The target is a bacterial FHA domain-containing protein.

Target sequence: MKLTKCASGHFYDADKYPECPYCNTGLQTDSSIVRSGAAEENPEETPVEPAVPAAAPAGPVAGWLVVLDGEAKGRDLRLGVGRTFLGLNKDGTPVTLSADAPLSLRQAVLVYDGEAKTYTLLPGSSQELCYLGDTALLEPQELAGEETLRLGTATLKFVPFCGPDFSW

Starting nanobody, numbered sequentially along its chain: EVQLVESGGGLVQPGGSLTLSCAASGSISSIYSMAWYRQAPGKKRELVAEIFPFDFPYYMDSVKGRFTISRDNAKNSVYLQMNSLRAEDTAVYYCAADITDLDGGSTEHWGQGTLVTVSS

Predicted starting complex, target first:
């Protein structure tokens, strides 16, 4: 793996891709950043700030990410069916983000497919990397159970509740 | 300014098919993901399908096996092939894109919607 950062800020494996696989904007007229909706919502809120927008899933549990170290040791992040957005609070502790949270906070996305009974961890839209074991998370990875993730300085253990032998 | 423009909506009989298209244009540095949402009358907007980097798809349960999301990264376009349509698929379908900027921010952009009506 050759960890490389493109001009747009994405991380990719340069041994696998000659160019950034996330950058597909060669057809665009301007590489400037465009913001929409209520202006400046995300960046202006973050630097000053209160707790990040967090939400636990409302539906049945699909699994957990359990913090293994630091001040949050022993706390869990509940995983539900579908997409779970992962990031960090301002103090560096792991959090599940609400769907309305600024997209720049999403370090990873964990997708549980209830029909296929599979967990897939994807890199998020944040410039901060998530690690799967000692390897930077650069592309979708299916999780089998008991993997160790790293968000910032926090280490988490993935514990599935659902799988081929049980589902809701 | 970023614009998402949907097309392909219309009236179709149950069991029929439609293909929705959405093109993103404007000042875009990169696109992380593209998605289709829908909103039926009297219901909340719900995610139908999303396509992540490396063409990883996600579908809501009720459309799995019937709908296929795909994208053409060179055209900043996403497609939703809808087969075996049912009356409950009647909704306004919205395209959305998560666009990552050079400042490290990401913003979500939405189209205006295209109506799909499934009726005998």
């Amino acid at each position: 793996m050759k960890l490389t950062k493109c001009a747009s800020g994405h991380f990719y494996d340069a041994d696998k891709y000659p160019e950034c696989p996330y950058c597909n904007t060669g057809l665009q007229t301007d590489s400037s950043i465009v913001r929409s909706g209520a202006a400046e919502e995300n960046p202006e809120e973050t630097p000053v700030e209160p707790a990040v927008p967090a939400a636990a899933p409302a539906g049945p549990v699909a699994g957990w990410l359990v913090v293994l170290d630091g001040e949050a040791k022993g706390r869990d992040l509940r995983l539900g069916v579908g997409r779970t957005f992962l990031g960090l609070n301002k103090d560096g502790t792991p959090v599940t983000l609400s769907a309305d949270a600024p997209l720049s906070l999403r370090q990873a996305v964990l997708v549980y497919d209830g029909e296929a009974k599979t967990y897939t961890l994807l890199p998020g839209s944040s410039q901060e990397l998530c690690y799967l074991g000692d390897t930077a998370l650069l592309e979708p990875q299916e999780l089998a159970g008991e993997e160790t993730l790293r968000l910032g300085t926090a280490t988490l253990k993935f514990v599935p509740f659902c799988g081929p032998d049980f589902s809701w | 300014e970023v614009q998402l423009v949907e097309s392909g909506g219309g009236l179709v009989q149950p069991g029929g098919s439609l293909t929705l298209s959405c093109a993103a244009s404007g000042s875009i540095s990169s696109i992380y993901s593209m998605a289709w949402y829908r909103q039926a009358p009297g219901k909340k907007r719900e995610l139908v399908a999303e396509i992540f980097p490396f063409d990883f798809p996600y579908y809501m349960d009720s459309v799995k096996g019937r709908f296929t999301i795909s994208r053409d990264n060179a055209k900043n376009s996403v497609y939703l092939q809808m087969n075996s349509l049912r009356a409950e698929d009647t909704a306004v379908y919205y395209c959305a894109a998560d666009i990552t900027d050079l400042d490290g921010g990401s913003t979500e952009h939405w189209g205006q919607g295209t109506l799909v009506t499934v009726s005998s």

Every structure here, and every gain, loss or lack of change, is computed rather than measured.

We begin with Y32R/T107S in the binder. Y32, in CDR1, hydrogen-bonds to the backbone of target P123 and lies against G124 and S125, while T107, in CDR3, only grazes target V34 and L103. Predicted affinity falls sharply. The model finds no reliable placement for this variant, perhaps because a flexible, charged arginine cannot stand in for a flat ring lying along the target's backbone. The starting design remains the parent, the best design so far.

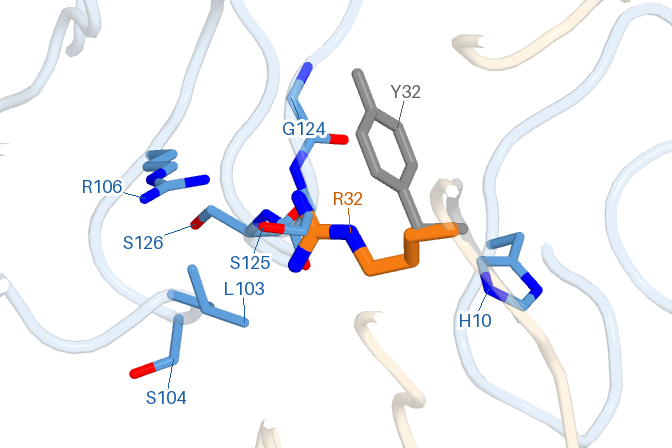
Y32R laid onto the parent's pose, with the old side chain gray, the new one orange, and target residues including G124 and S125 blue. These views use one predicted model apiece and draw its polar contacts as dashes; the text goes by what most predictions agree on, which may be fewer bonds.

The next trial is S30N/Y58F. S30, in CDR1, just brushes target H10, and Y58, in CDR2, rests on target G82, R83 and V111. Predicted affinity rises. N30 now hydrogen-bonds to target H10, and F58 keeps the tyrosine's contacts without its hydroxyl. The longer reach of the amide may help, as may the less polar ring. Both replacements go into the new parent.

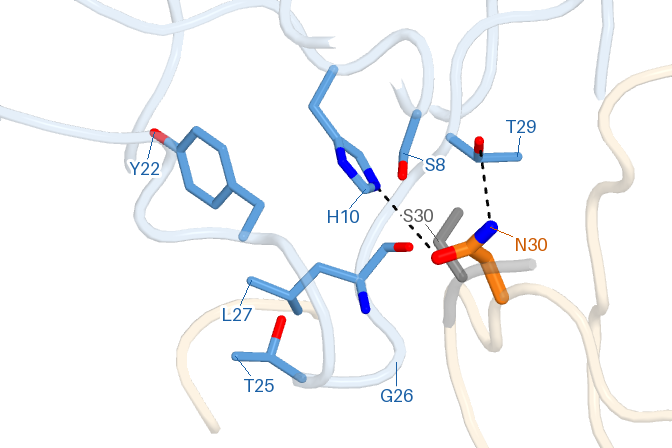
S30N among target H10, Y22, T25 and L27.

Now to CDR3, with G105E/S106Q. G105 has no lasting contact with the target, and S106 sits against target L103. By the model, this variant is more likely to bind. Q106 stays on L103 and adds hydrogen bonds to target Q28 and the backbone of S125, while binder F54 picks up target T25. Glutamine plausibly reaches partners that serine cannot. E105 finds no steady partner, though we cannot rule out a contribution. We carry both forward.

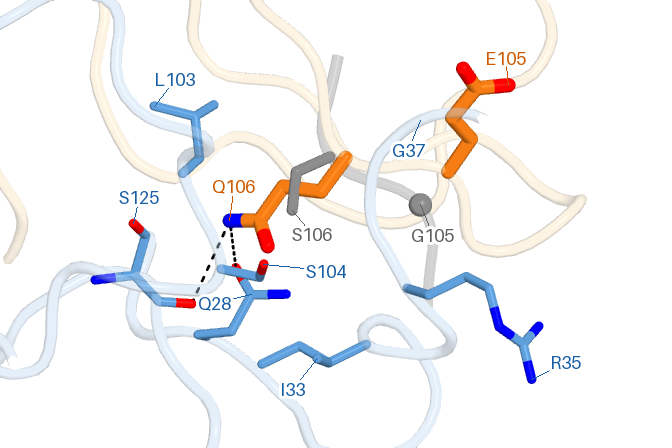
G105E/S106Q with target Q28, L103 and S125.

In CDR2, we try F54Y/F58Y, adding a hydroxyl to each ring. F54 touches target Y22, T25, E139 and P140 and shares a backbone hydrogen bond with T25; F58 covers target G82, R83 and V111. Predicted affinity falls. The binder shifts, Y54 keeps only E139 and P140, and binder P53 and N73 lose target L27 and N24, respectively. Position 58 keeps its partners, which hints that the hydroxyl is harder to accommodate at 54. The parent stays.

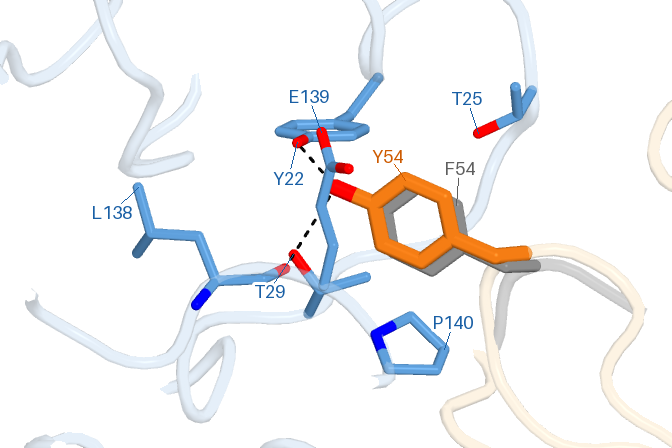
F54Y beside target Y22, T25, E139 and P140.

F54G/Q106E removes that same ring at 54 and puts a charge on the glutamine that contacts target Q28, L103 and S125. The model makes this variant far less likely to bind. There is no trustworthy pose to inspect, but glycine gives up a broad nonpolar surface, and the glutamate side chain cannot donate hydrogen bonds as an amide does. Either could be costly, and we keep neither.

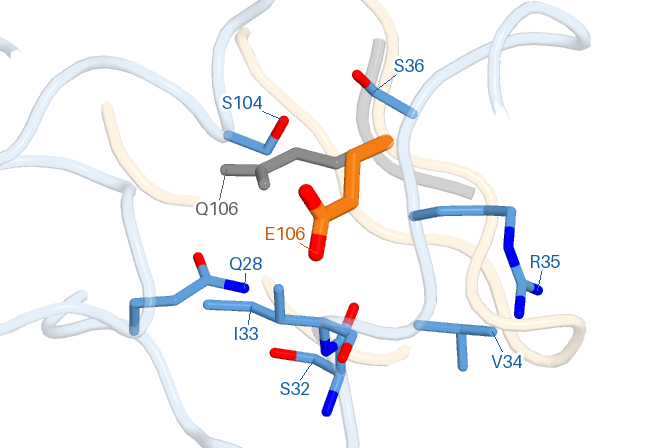
Q106E laid onto the parent's pose, near target Q28, R35 and S104.

Next comes S29H/F54T. S29, in CDR1, has no regular target partner, while F54 lies among target Y22, T25, E139 and P140. We see a large fall in predicted affinity. H29 skims target L27, and T54 meets target Y17 and Y22. The binder moves and makes some new contacts, but its Y32 loses the bond to target P123, and its L47 and E50 let go of target R83. Threonine may be too small and polar to hold the loop in place. The parent is unchanged.

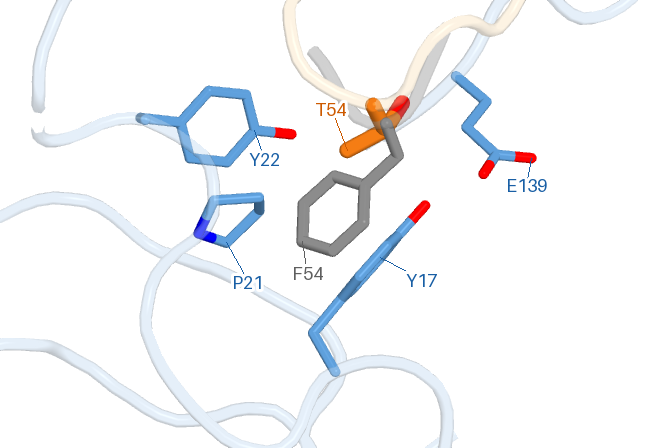
F54T with target Y17, P21, Y22 and E139, the parent laid onto the variant's pose.

Consider F58L/T107S. F58 lies over target G82, R83 and V111, and T107 makes glancing contact with target L103. Here predicted affinity rises. In an adjusted pose, L58 touches only R83, and S107 still just grazes L103. Binder Y37, in the framework, gains a hydrogen bond to target R83, while binder F52 leaves R83 and binder N73 leaves target N24. The smaller leucine may let the binder settle better around the arginine, although the two replacements are not tested apart. This variant becomes the parent.

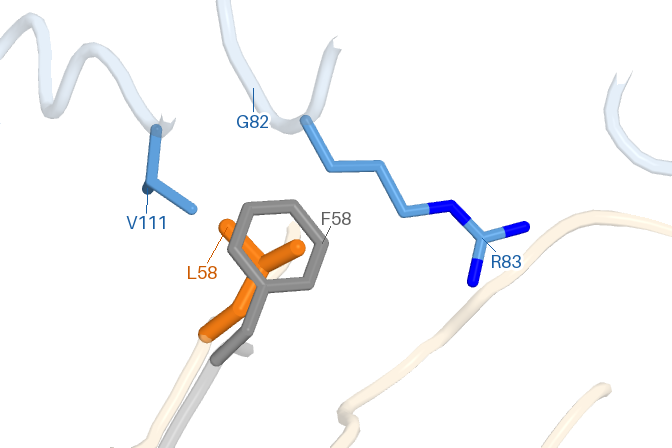
F58L next to target G82, R83 and V111.

F52L/P53N changes two neighbours in CDR2. F52 rests against target V109 and L122, and P53 only just reaches target P140. Binding becomes much less likely, by the model. L52 holds L122 alone. N53 bonds to the backbone of target P123, but in the shifted complex binder Y32 loses its own bond there, and binder L47 comes off target R83. Leucine may underfill this hydrophobic patch, and losing proline may loosen the loop. We stay with the parent.

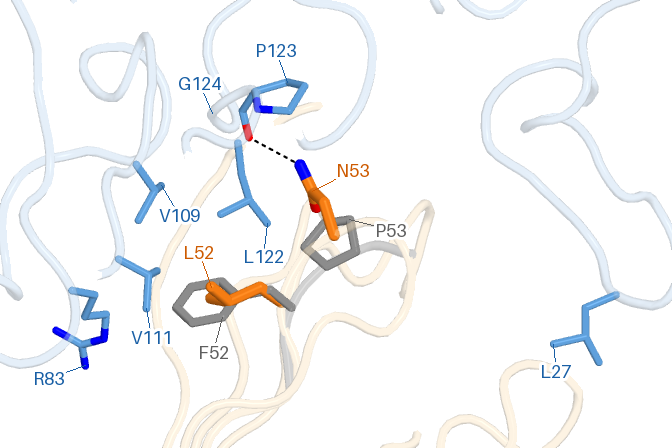
F52L/P53N with target V109, L122 and P123.

Still in CDR2, we have E50G/F56L. E50 forms a salt bridge with target R83, and F56 spreads over V111, T120 and L122 on the target's strands. Predicted affinity falls steeply. The model cannot place the binder with confidence, so the explanation is only a suggestion: the arginine loses its countercharge just as the strand surface loses its aromatic cover. Neither replacement is kept.

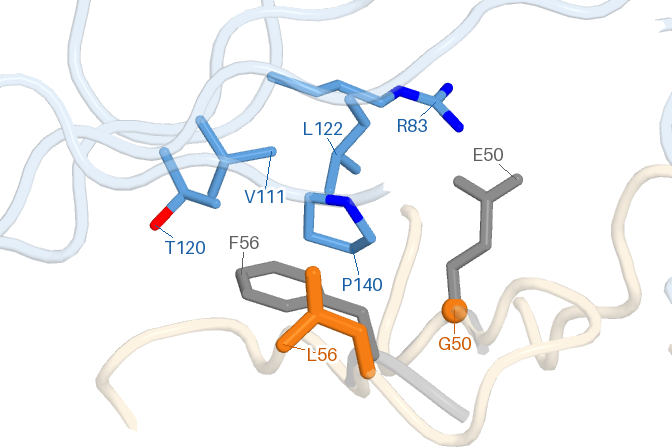
E50G/F56L laid onto the parent's pose, facing target R83, V111, T120 and L122.

Back in CDR3, the trial is D98F/I99M. D98 leans on target L103 and makes a salt bridge with target R106; I99 lightly touches L103. The variant is far less likely to bind, according to the model. F98 still meets L103 and M99 remains peripheral, while the pose moves and binder L58 gains target V111. The salt bridge is gone, and extra nonpolar surface apparently cannot make up for it. The parent stands.

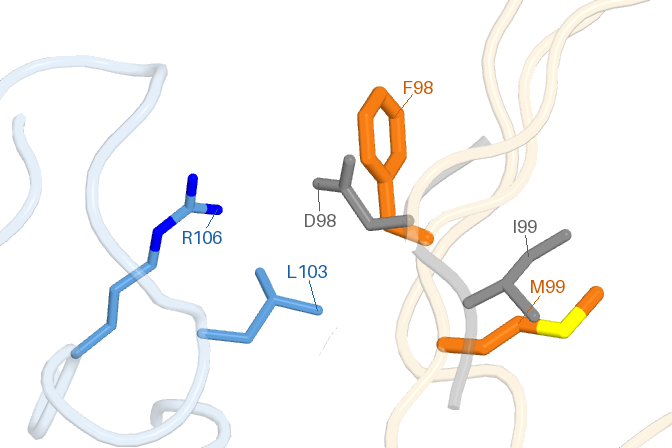
D98F/I99M beside target L103 and R106.

Now take S29F/F54L. S29 still has no steady contact, and in this parent F54 rests on target E139 and P140. Predicted affinity falls. F29 finds no stable partner, and L54, in a shifted pose, keeps both contacts and adds target Y22, so the contacts alone don't explain the loss. A flat ring may simply fit against proline better than a branched chain does. We keep the parent.

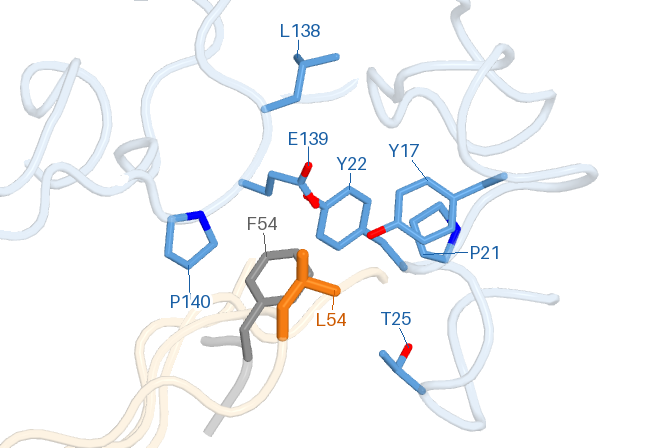
F54L among target Y22, E139 and P140.

Y32N/F56Y alters two aromatic positions. Y32 lies along target P123, G124 and S125, bonding to the P123 backbone, and F56 covers target V111, T120 and L122. The fall in predicted affinity is large. N32 scarcely reaches S125, and Y56 gains a hydrogen bond to T120 but loses V111. New bonds from binder N30 to target H10 and from binder Q106 to target S125 do not compensate. Ring packing seems to matter more here than added polar contacts, and the parent remains.

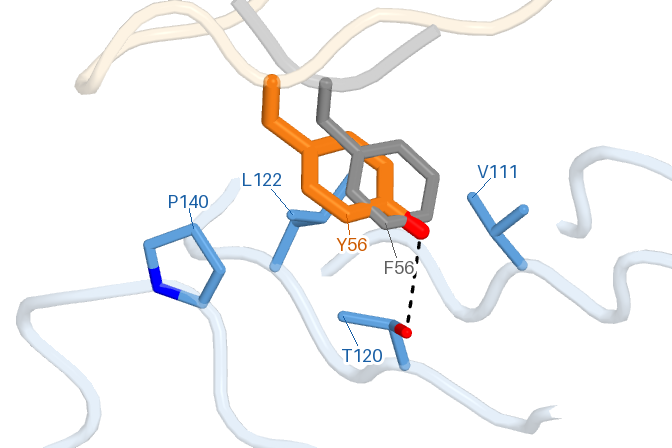
F56Y over target V111, T120 and L122.

We turn to F52M/E105G. F52 contacts target V109 and L122, whereas E105 has no consistent partner. By the model, binding is less likely. M52 keeps both contacts, and G105 stays unengaged. Binder L58 gains target G82 and V111, but binder Y37 loses its bond to target R83. Flexible methionine may support this region less well than a rigid ring, or glycine may make CDR3 more mobile. Both replacements are set aside.

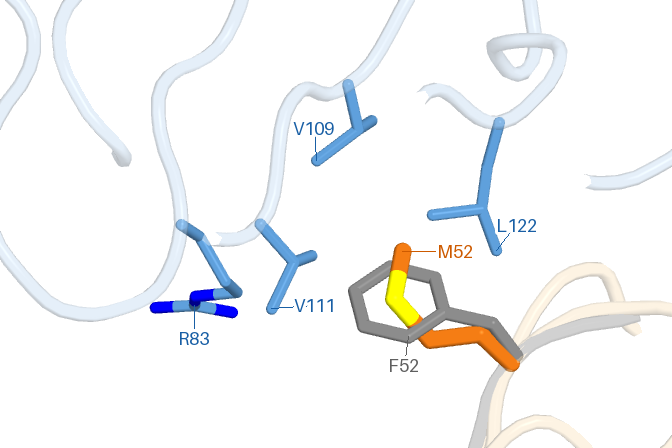
F52M with target R83, V109, V111 and L122.

The next pair is N30W/Q106H. In this parent N30 merely brushes target L27, while Q106 touches target L103 and bonds to the backbone of S125. Predicted affinity falls a long way. W30 lies against target H10 and Y22 and bonds to the Y22 backbone, and binder P53 and F54 also gain contacts in that region. H106 keeps L103 but loses the S125 bond. Tryptophan may draw the binder into a poorer pose, or histidine may lack glutamine's reach. The parent holds.

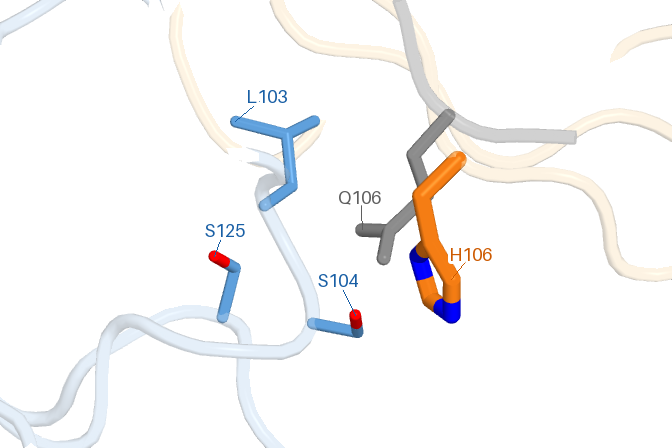
Q106H near target L103, S104 and S125.

With D98W/S107T, we replace the aspartate that touches target L103 and pairs with target R106, along with a serine that skims L103. The model finds binding much less likely. W98 spreads across target A101, P102, L103 and R106, and T107 has no steady contact. As the binder shifts, its Q106 trades the backbone bond with target S125 for one with S104. As with phenylalanine, a ring seems a poor substitute for the charge at 98. We retain the parent.

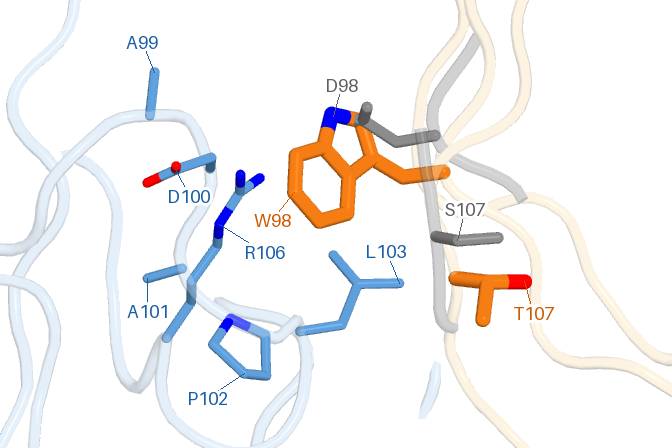
D98W/S107T with target A101, P102, L103 and R106.

Then there is E50D/Q106Y. E50 pairs with target R83, and Q106 holds target L103 and the backbone of S125. Predicted affinity falls sharply. D50 still makes the salt bridge, but the pose changes, and Y106 lies against target L103, S104 and S125 without the hydrogen bond. The shorter acid may pull the binder out of position, and the bulky ring may not match the amide's geometry. Neither goes forward.

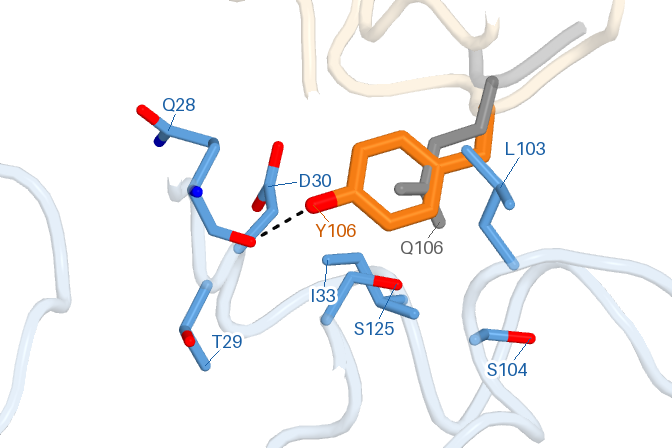
Q106Y among target Q28, L103, S104 and S125.

The best design overall is therefore the parent formed in the F58L/T107S trial. Relative to the start it carries S30N/Y58L/G105E/S106Q/T107S, its predicted affinity is far higher, and its interface is modelled with confidence.

Its sequence: EVQLVESGGGLVQPGGSLTLSCAASGSISNIYSMAWYRQAPGKKRELVAEIFPFDFPLYMDSVKGRFTISRDNAKNSVYLQMNSLRAEDTAVYYCAADITDLDGEQSEHWGQGTLVTVSS

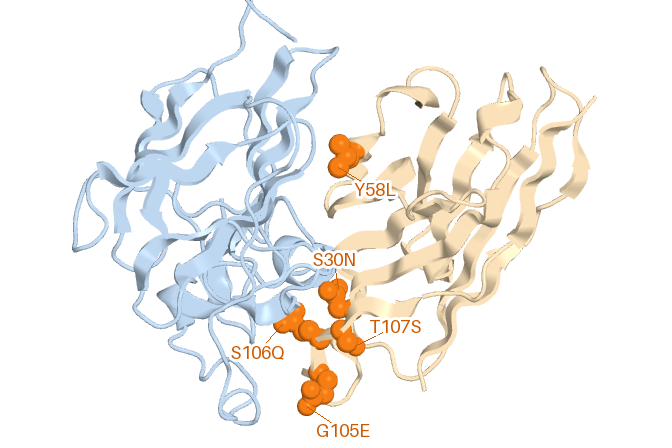
The whole final complex, with the target pale blue, the binder pale orange, and side chains that differ from the start as orange spheres.

So what does this target want from a binder? Since the replacements come in pairs, the preferences at single positions are inferences. The predictions favor acids facing the target's arginines: E50 for target R83, and D98 for target R106. Binder Y37, L47 and L58 also surround R83, with leucine apparently sufficient at 58. Binder K64 pairs with target D113, although no trial tests it.

The predictions also favor aromatic rings at particular sites: F52 and F56 on the strand surface around target V109, V111 and L122, F54 against target E139 and P140, and Y32 along target P123 to S125. At binder position 106 they favor glutamine, which both touches target L103 and bonds to the S125 backbone. Binder N30, E105 and S107 belong to improved variants but make little direct contact in the final complex.

The model argues against removing either acid or shortening E50, trading those rings for smaller, more flexible or more polar side chains, and putting bulky rings at 30, 98 or 106. Several such variants gain contacts and still lose predicted affinity, so the predictions favor preserving the charge pairs, ring packing and backbone hydrogen bonds over simply touching more of the target.